Target, a DUF3842 family protein from Bacillota: MKVVVIDGQGGRIGKTIIEQIRKKLPLVEIIGVGANSIAASAMLKAGATACASGENAAIYNCSDADVICGALGIAFANSMYGEISPKMARAVSESGAMKLLIPMKNGGIRVLGVEEKAVLLYVEEMVGEIVRLAEQK

Starting minibinder, 64 residues: SNNSMEAQLDVGKEMVEIAAEAYKRSGDEEVAVKAAREYAEKMGVDFSEKEVRDIVEYAIRLIQ

Folding the sequences together gives this model.
Amino acid sequence: MKVVVIDGQGGRIGKTIIEQIRKKLPLVEIIGVGANSIAASAMLKAGATACASGENAAIYNCSDADVICGALGIAFANSMYGEISPKMARAVSESGAMKLLIPMKNGGIRVLGVEEKAVLLYVEEMVGEIVRLAEQK
Amino acid sequence: SNNSMEAQLDVGKEMVEIAAEAYKRSGDEEVAVKAAREYAEKMGVDFSEKEVRDIVEYAIRLIQ
């Protein structure tokens, strides 16, 4: 199972996702893709199997991912102040992977019918889903 | 995004630790809620009533 975690800006969401996955699945393949080198570095230090940054890295790794994780904005063009290019967002949305995406707190996106909870609790839920998927060998 | 998700995540992690400590000392969830909320206010990061309580309940689960 190949898990791709995508993040931009400071990489803190991606870092936390990877840290929490590693607590439950120490050997799962995790590829961290940063929209910038700061985010990629943070994810590598968090325990990703490997990291890369940039548009082509996102396109490449999304094409064969089993699961794609991140904030909902990674599927929306020009999110994160433009760090998520239209091609990156398309690669996420067109991938055959399961998308596990944390709802935005701000930024003009409101997902109806979603329970409002703290970001840390969304990460907990996301990791639970990844563990369940990994157990379905 | 304006760092709201990253800020909530960073401050939320500290709130978990603060709530856990307050609960261990008092045995009172409401003491833990007050401590966590005061920290969030000090840091200038908005958490709803429900979000504060979610964090406190999570913290209590981690110590049990």

The site on the target combined a nonpolar patch (Ile13, Ile102, Ala118 to Leu121), a glycine-rich loop leading into Arg12, and charged residues including Lys105, Glu115 and Glu124. The binder met it with its first and third helices. All structures and binding outcomes here were computed, and none came from an experiment.

The first design, E6R, was predicted to impair binding. The binder's Glu6 had formed a salt bridge with target Arg12 and hydrogen bonds to the backbone of Gly10 to Arg12. Arginine paired with target Asp7 instead, but probably suited the loop less well, since backbone NH groups favor an anion.

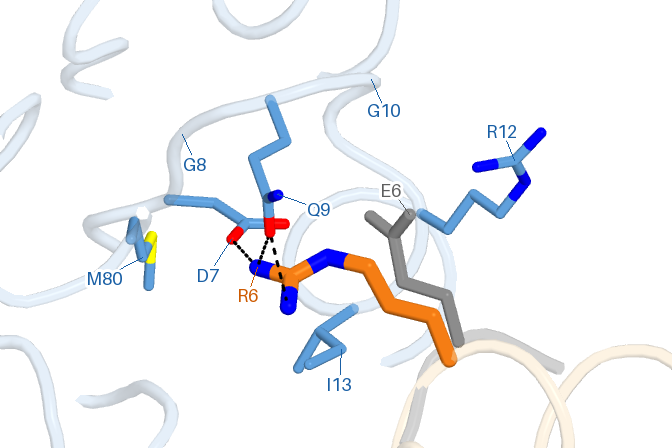
E6R near target Asp7, Gly10 and Arg12, with the old side chain gray, the new one orange and target residues blue. Dashes in these pictures mark polar contacts in a single prediction; a bond that most other predictions lack is treated as absent in the text.

With D10A, predicted binding was reduced. Alanine still touched target Arg12 but could not replace the aspartate's salt bridge, and the binder's Glu6 lost its hydrogen bonds to the loop.

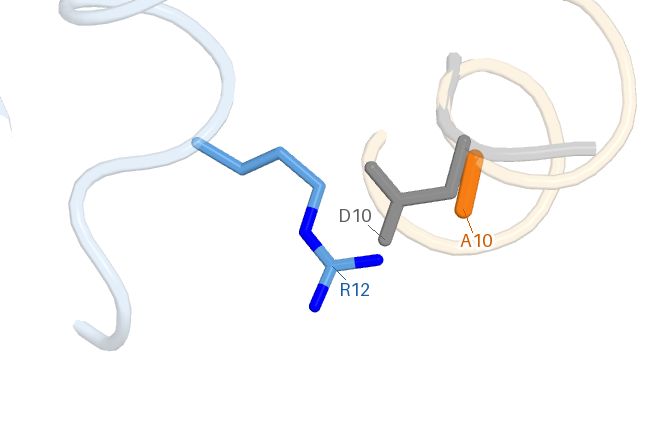
D10A beside target Arg12.

L9P/Y58W was predicted to be severely damaging. The binder's Leu9 had nestled among target Ile13, Thr16, Val119 and Leu120, and Tyr58 had rested on Leu121 and Glu124. No reliable binding arrangement emerged. Proline disrupts helices, making it a plausible cause, though the tryptophan may have contributed.

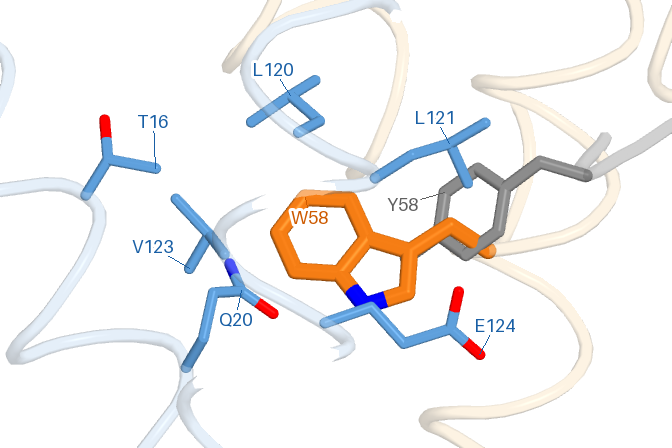
Y58W near target Leu120, Leu121 and Glu124.

D10E left predicted binding essentially unchanged, and the starting sequence remained the current lead. Glutamate lay against target Arg12 without the salt bridge. Since alanine had fared worse, a nearby negative charge may have mattered more than exact pairing.

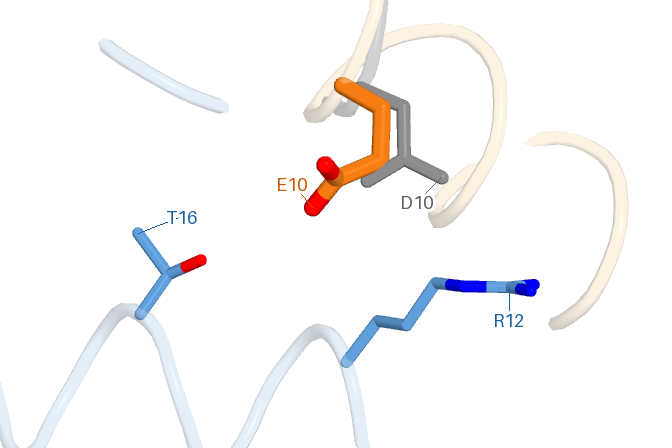
D10E near target Arg12 and Thr16.

Predicted binding was far weaker with E51Y/D54I. The binder's Glu51 had paired with target Lys105, and Asp54 had touched Leu121. The variant could not be placed with confidence, so the lost charges and added bulk remained only possible explanations.

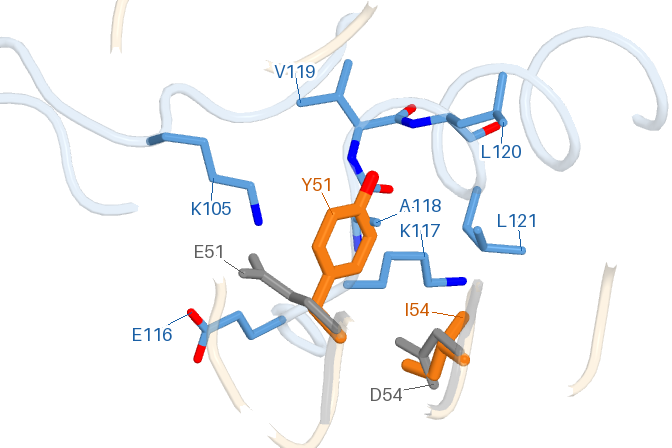
E51Y/D54I laid onto the earlier design's pose, near target Lys105, Ala118 and Leu121.

L9Q/R61S was expected to hurt badly. It put a polar amide in place of the well-packed leucine and removed the binder's Arg61 salt bridge to target Glu124. The model offered no dependable complex, and either change could have been responsible.

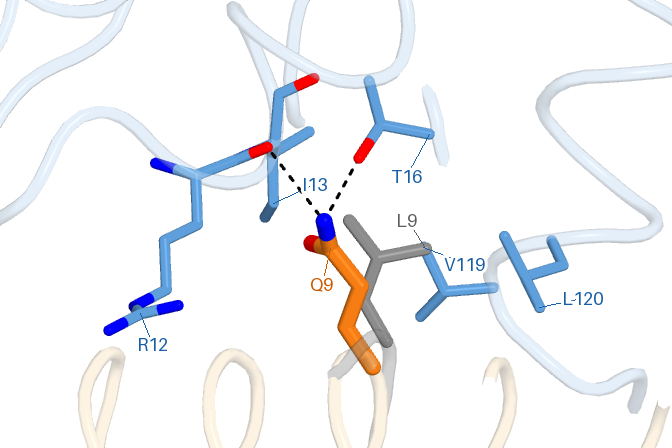
L9Q among target Ile13, Thr16, Val119 and Leu120.

Q8N was predicted to improve binding and became the current lead. Like glutamine, asparagine touched target Val119 and hydrogen-bonded to its backbone. The shorter side chain may have allowed a closer fit, as the binder's Phe47 now reached target Ala118. Yet Glu6 lost its hydrogen bonds to the loop, so the contacts did not fully explain the gain.

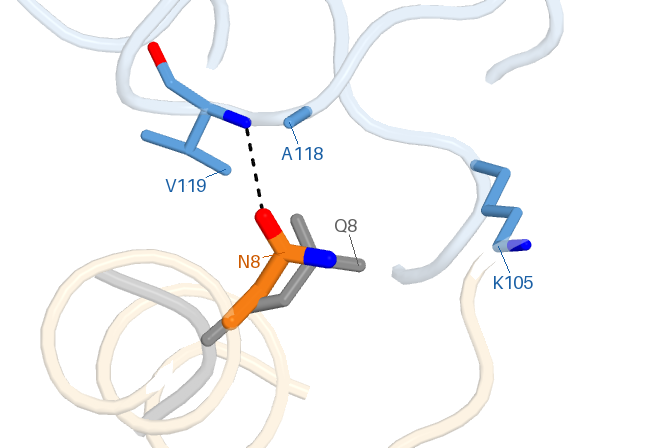
Q8N beside target Ala118 and Val119.

A19G/Y58K was predicted to be tolerated, but was not carried forward. Binder position 19 made no lasting contact with either residue. At position 58, lysine kept the tyrosine's packing on target Leu120 and Leu121 and formed a salt bridge with Glu124, perhaps compensating for the lost ring.

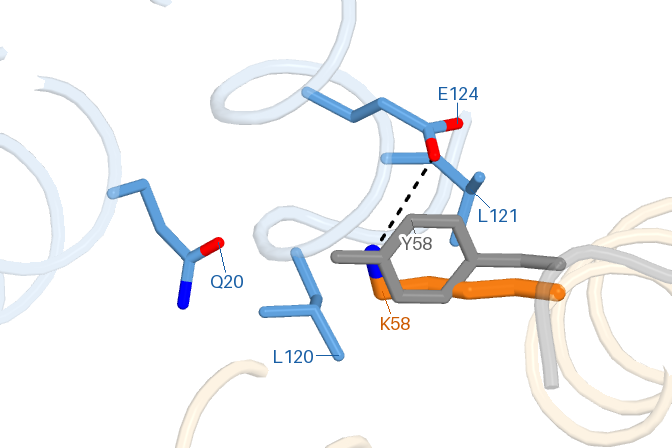
Y58K near target Leu120, Leu121 and Glu124.

With K13I/M15Q, predicted binding was stronger, and both mutations joined Q8N in the current lead. The binder's Lys13 had touched target Thr16 and Leu120, hydrogen-bonding to the former. Isoleucine kept only the Leu120 contact, a natural match for a nonpolar side chain, while position 15 stayed clear of the target. The binder's Ser4 regained a hydrogen bond to target Asn106, and Glu6 those to Gly10 and Gly11. Neither mutation was tested alone, so the credit belonged to the pair.

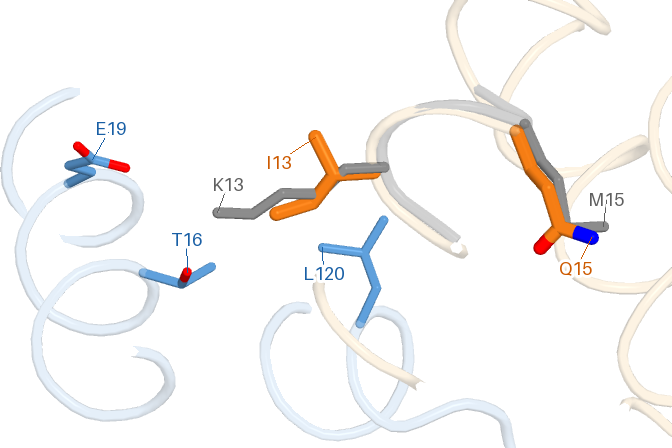
K13I/M15Q with target Thr16, Glu19 and Leu120.

F47L was predicted to impair binding sharply. The binder's Phe47, in a loop, had only grazed target Ala118, too little to explain the result. With leucine, however, Met5 lost contact with target Ala71 and Lys105, and Asn8 lost its hydrogen bond to Val119. The ring may have braced the first helix from within the binder.

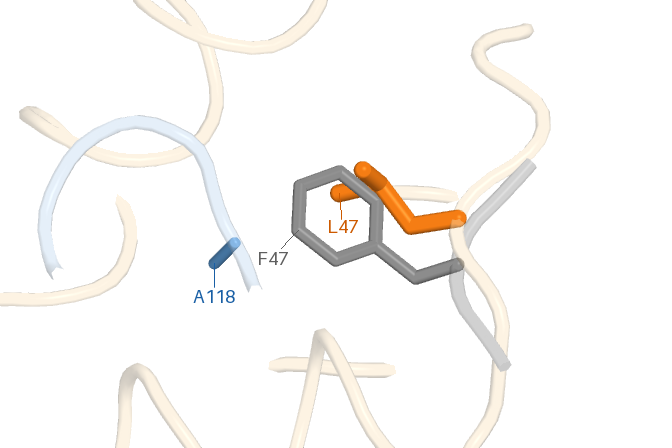
F47L near target Ala118.

E6K greatly reduced predicted binding. Lysine merely lay against target Arg12, giving up the glutamate's hydrogen bonds to the loop and its contact with target Ile13. As with arginine, a cation seemed poorly matched to backbone NH groups beside a positive side chain.

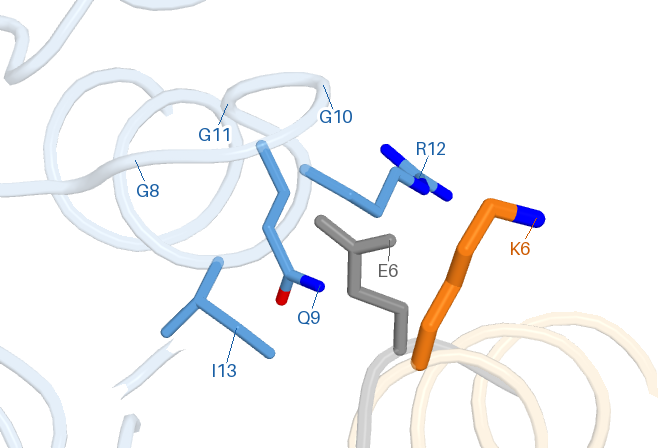
E6K at the target's Gly10, Gly11 and Arg12.

Y58E was expected to hurt. Glutamate touched target Leu121 and Glu124 as tyrosine had, but brought a like charge close to Glu124, a probable source of repulsion. The binder's Glu6 also lost its grip on the loop backbone.

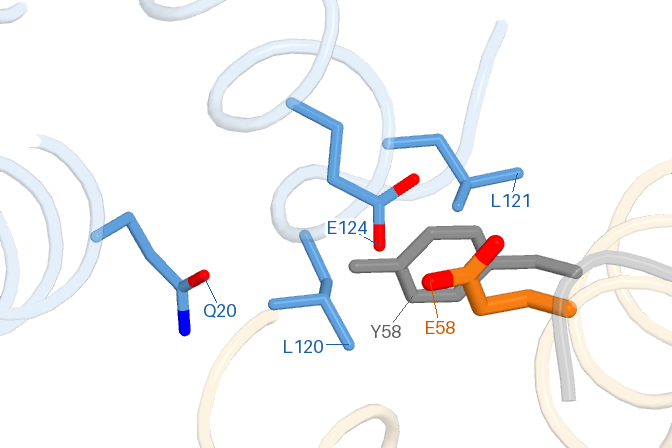
Y58E near target Leu121 and Glu124.

For I55M/Y58L, predicted binding was much weaker. Methionine kept the isoleucine's contact with target Ala118 and extended to Leu121, while leucine left the tyrosine's partners, Leu121 and Glu124, for Leu120. The third helix may have packed less well, but the two effects could not be separated.

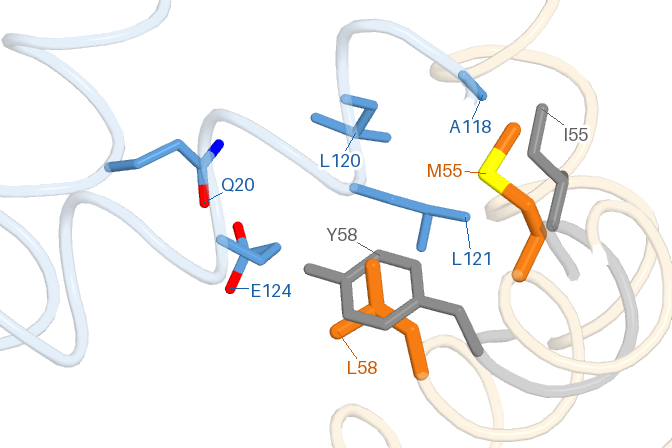
I55M/Y58L near target Ala118, Leu120, Leu121 and Glu124.

I55A was predicted to be highly damaging. Alanine scarcely reached target Ala118, and the binder shifted, its Met5 losing target Ala71 and Ile102. The isoleucine's bulk apparently helped to seat the whole interface.

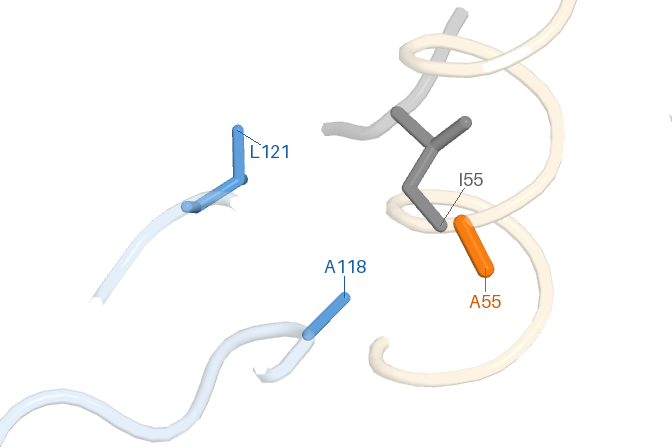
I55A near target Ala118 and Leu121.

Predicted binding was greatly reduced by E6L/L9F. Leucine could not accept the glutamate's hydrogen bonds from the target loop, and phenylalanine may have crowded the space beside target Ile13 and Leu120. With no trustworthy pose, both explanations remained conjecture.

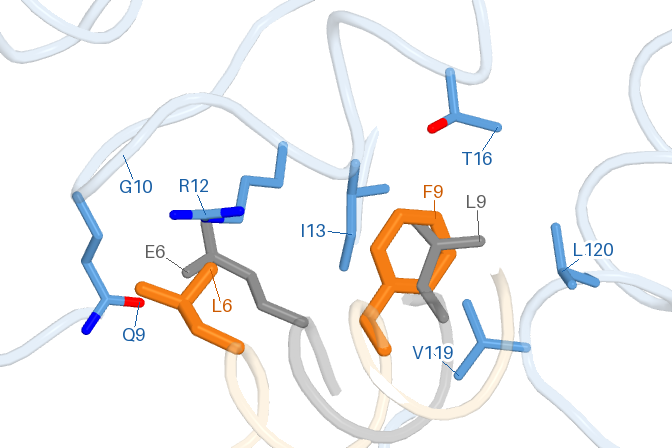
E6L/L9F near target Gly10, Arg12, Ile13 and Leu120.

K50Y/D54E was predicted to weaken binding. The binder's Lys50 had formed a salt bridge with target Glu115 and a hydrogen bond to the Glu116 backbone, whereas tyrosine offered only a hydrogen bond to Glu115. Glu54 traded contact with target Leu121 for Lys117 and stayed near the like charge of Glu115. Either the lost charge pairing or the altered packing could have been costly.

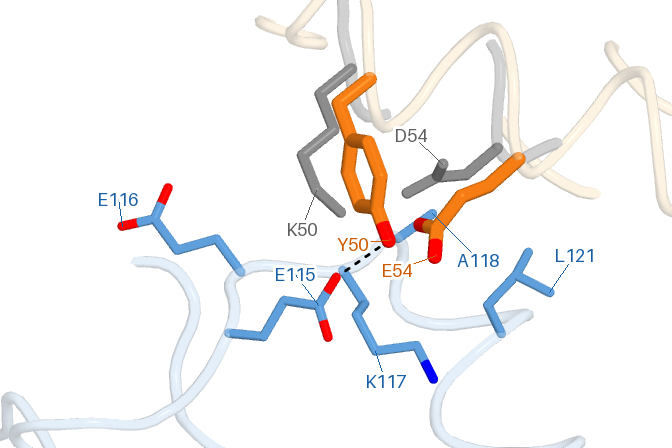
K50Y/D54E near target Glu115, Glu116, Lys117 and Leu121.

Y58Q was predicted to impair binding. Glutamine retained contact with target Leu121 and Glu124 and even hydrogen-bonded to the latter. Repulsion therefore could not account for every loss at this position. More likely, a side chain here needed either tyrosine's broad surface or lysine's complementary charge.

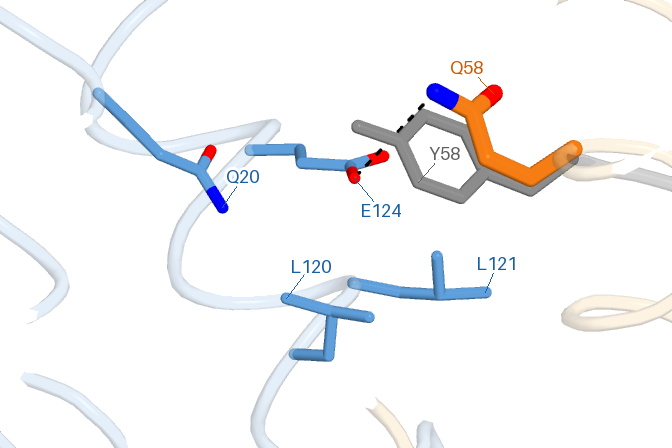
Y58Q near target Leu121 and Glu124.

The best design overall carried Q8N/K13I/M15Q. Its interface was modelled with confidence, and its predicted binding was far stronger than that of the start.

Final sequence: SNNSMEANLDVGIEQVEIAAEAYKRSGDEEVAVKAAREYAEKMGVDFSEKEVRDIVEYAIRLIQ

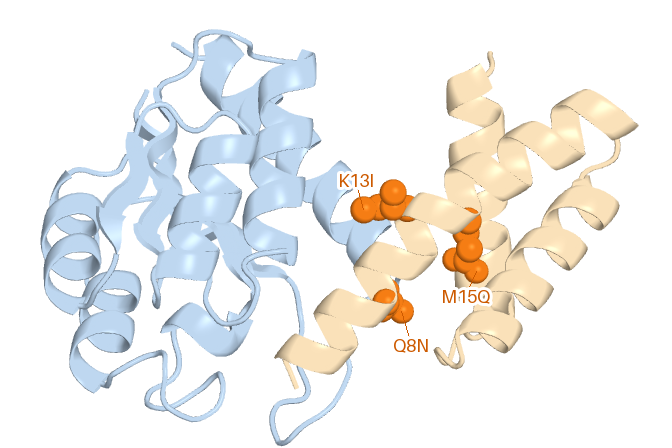
The final complex, with the target pale blue, the binder pale orange and side chains that differ from the start as orange spheres.

On the binder's first helix, the predictions favored acidic residues facing the target's Arg12 and its loop: glutamate at position 6, and aspartate or glutamate at 10. Beside them, Met5 and Leu9 covered the nonpolar patch, although Met5 was never varied and Leu9 was changed only in double mutants, all of which fared poorly. Asparagine was preferred to glutamine at position 8, against the target's Val119 backbone, and Ile13, facing target Leu120, was favored together with Gln15.

Elsewhere in the binder, the predictions favored keeping the bulk of Phe47 and Ile55 near target Ala118, and tyrosine, or possibly lysine, at 58 over target Leu121 and Glu124. Evidence for the salt bridges from Lys50 to target Glu115 and from Glu51 to target Lys105 came only from paired mutations. The clearest things to avoid were a positive charge at binder position 6, alanine at 10 or 55, leucine at 47, and glutamate or glutamine at 58.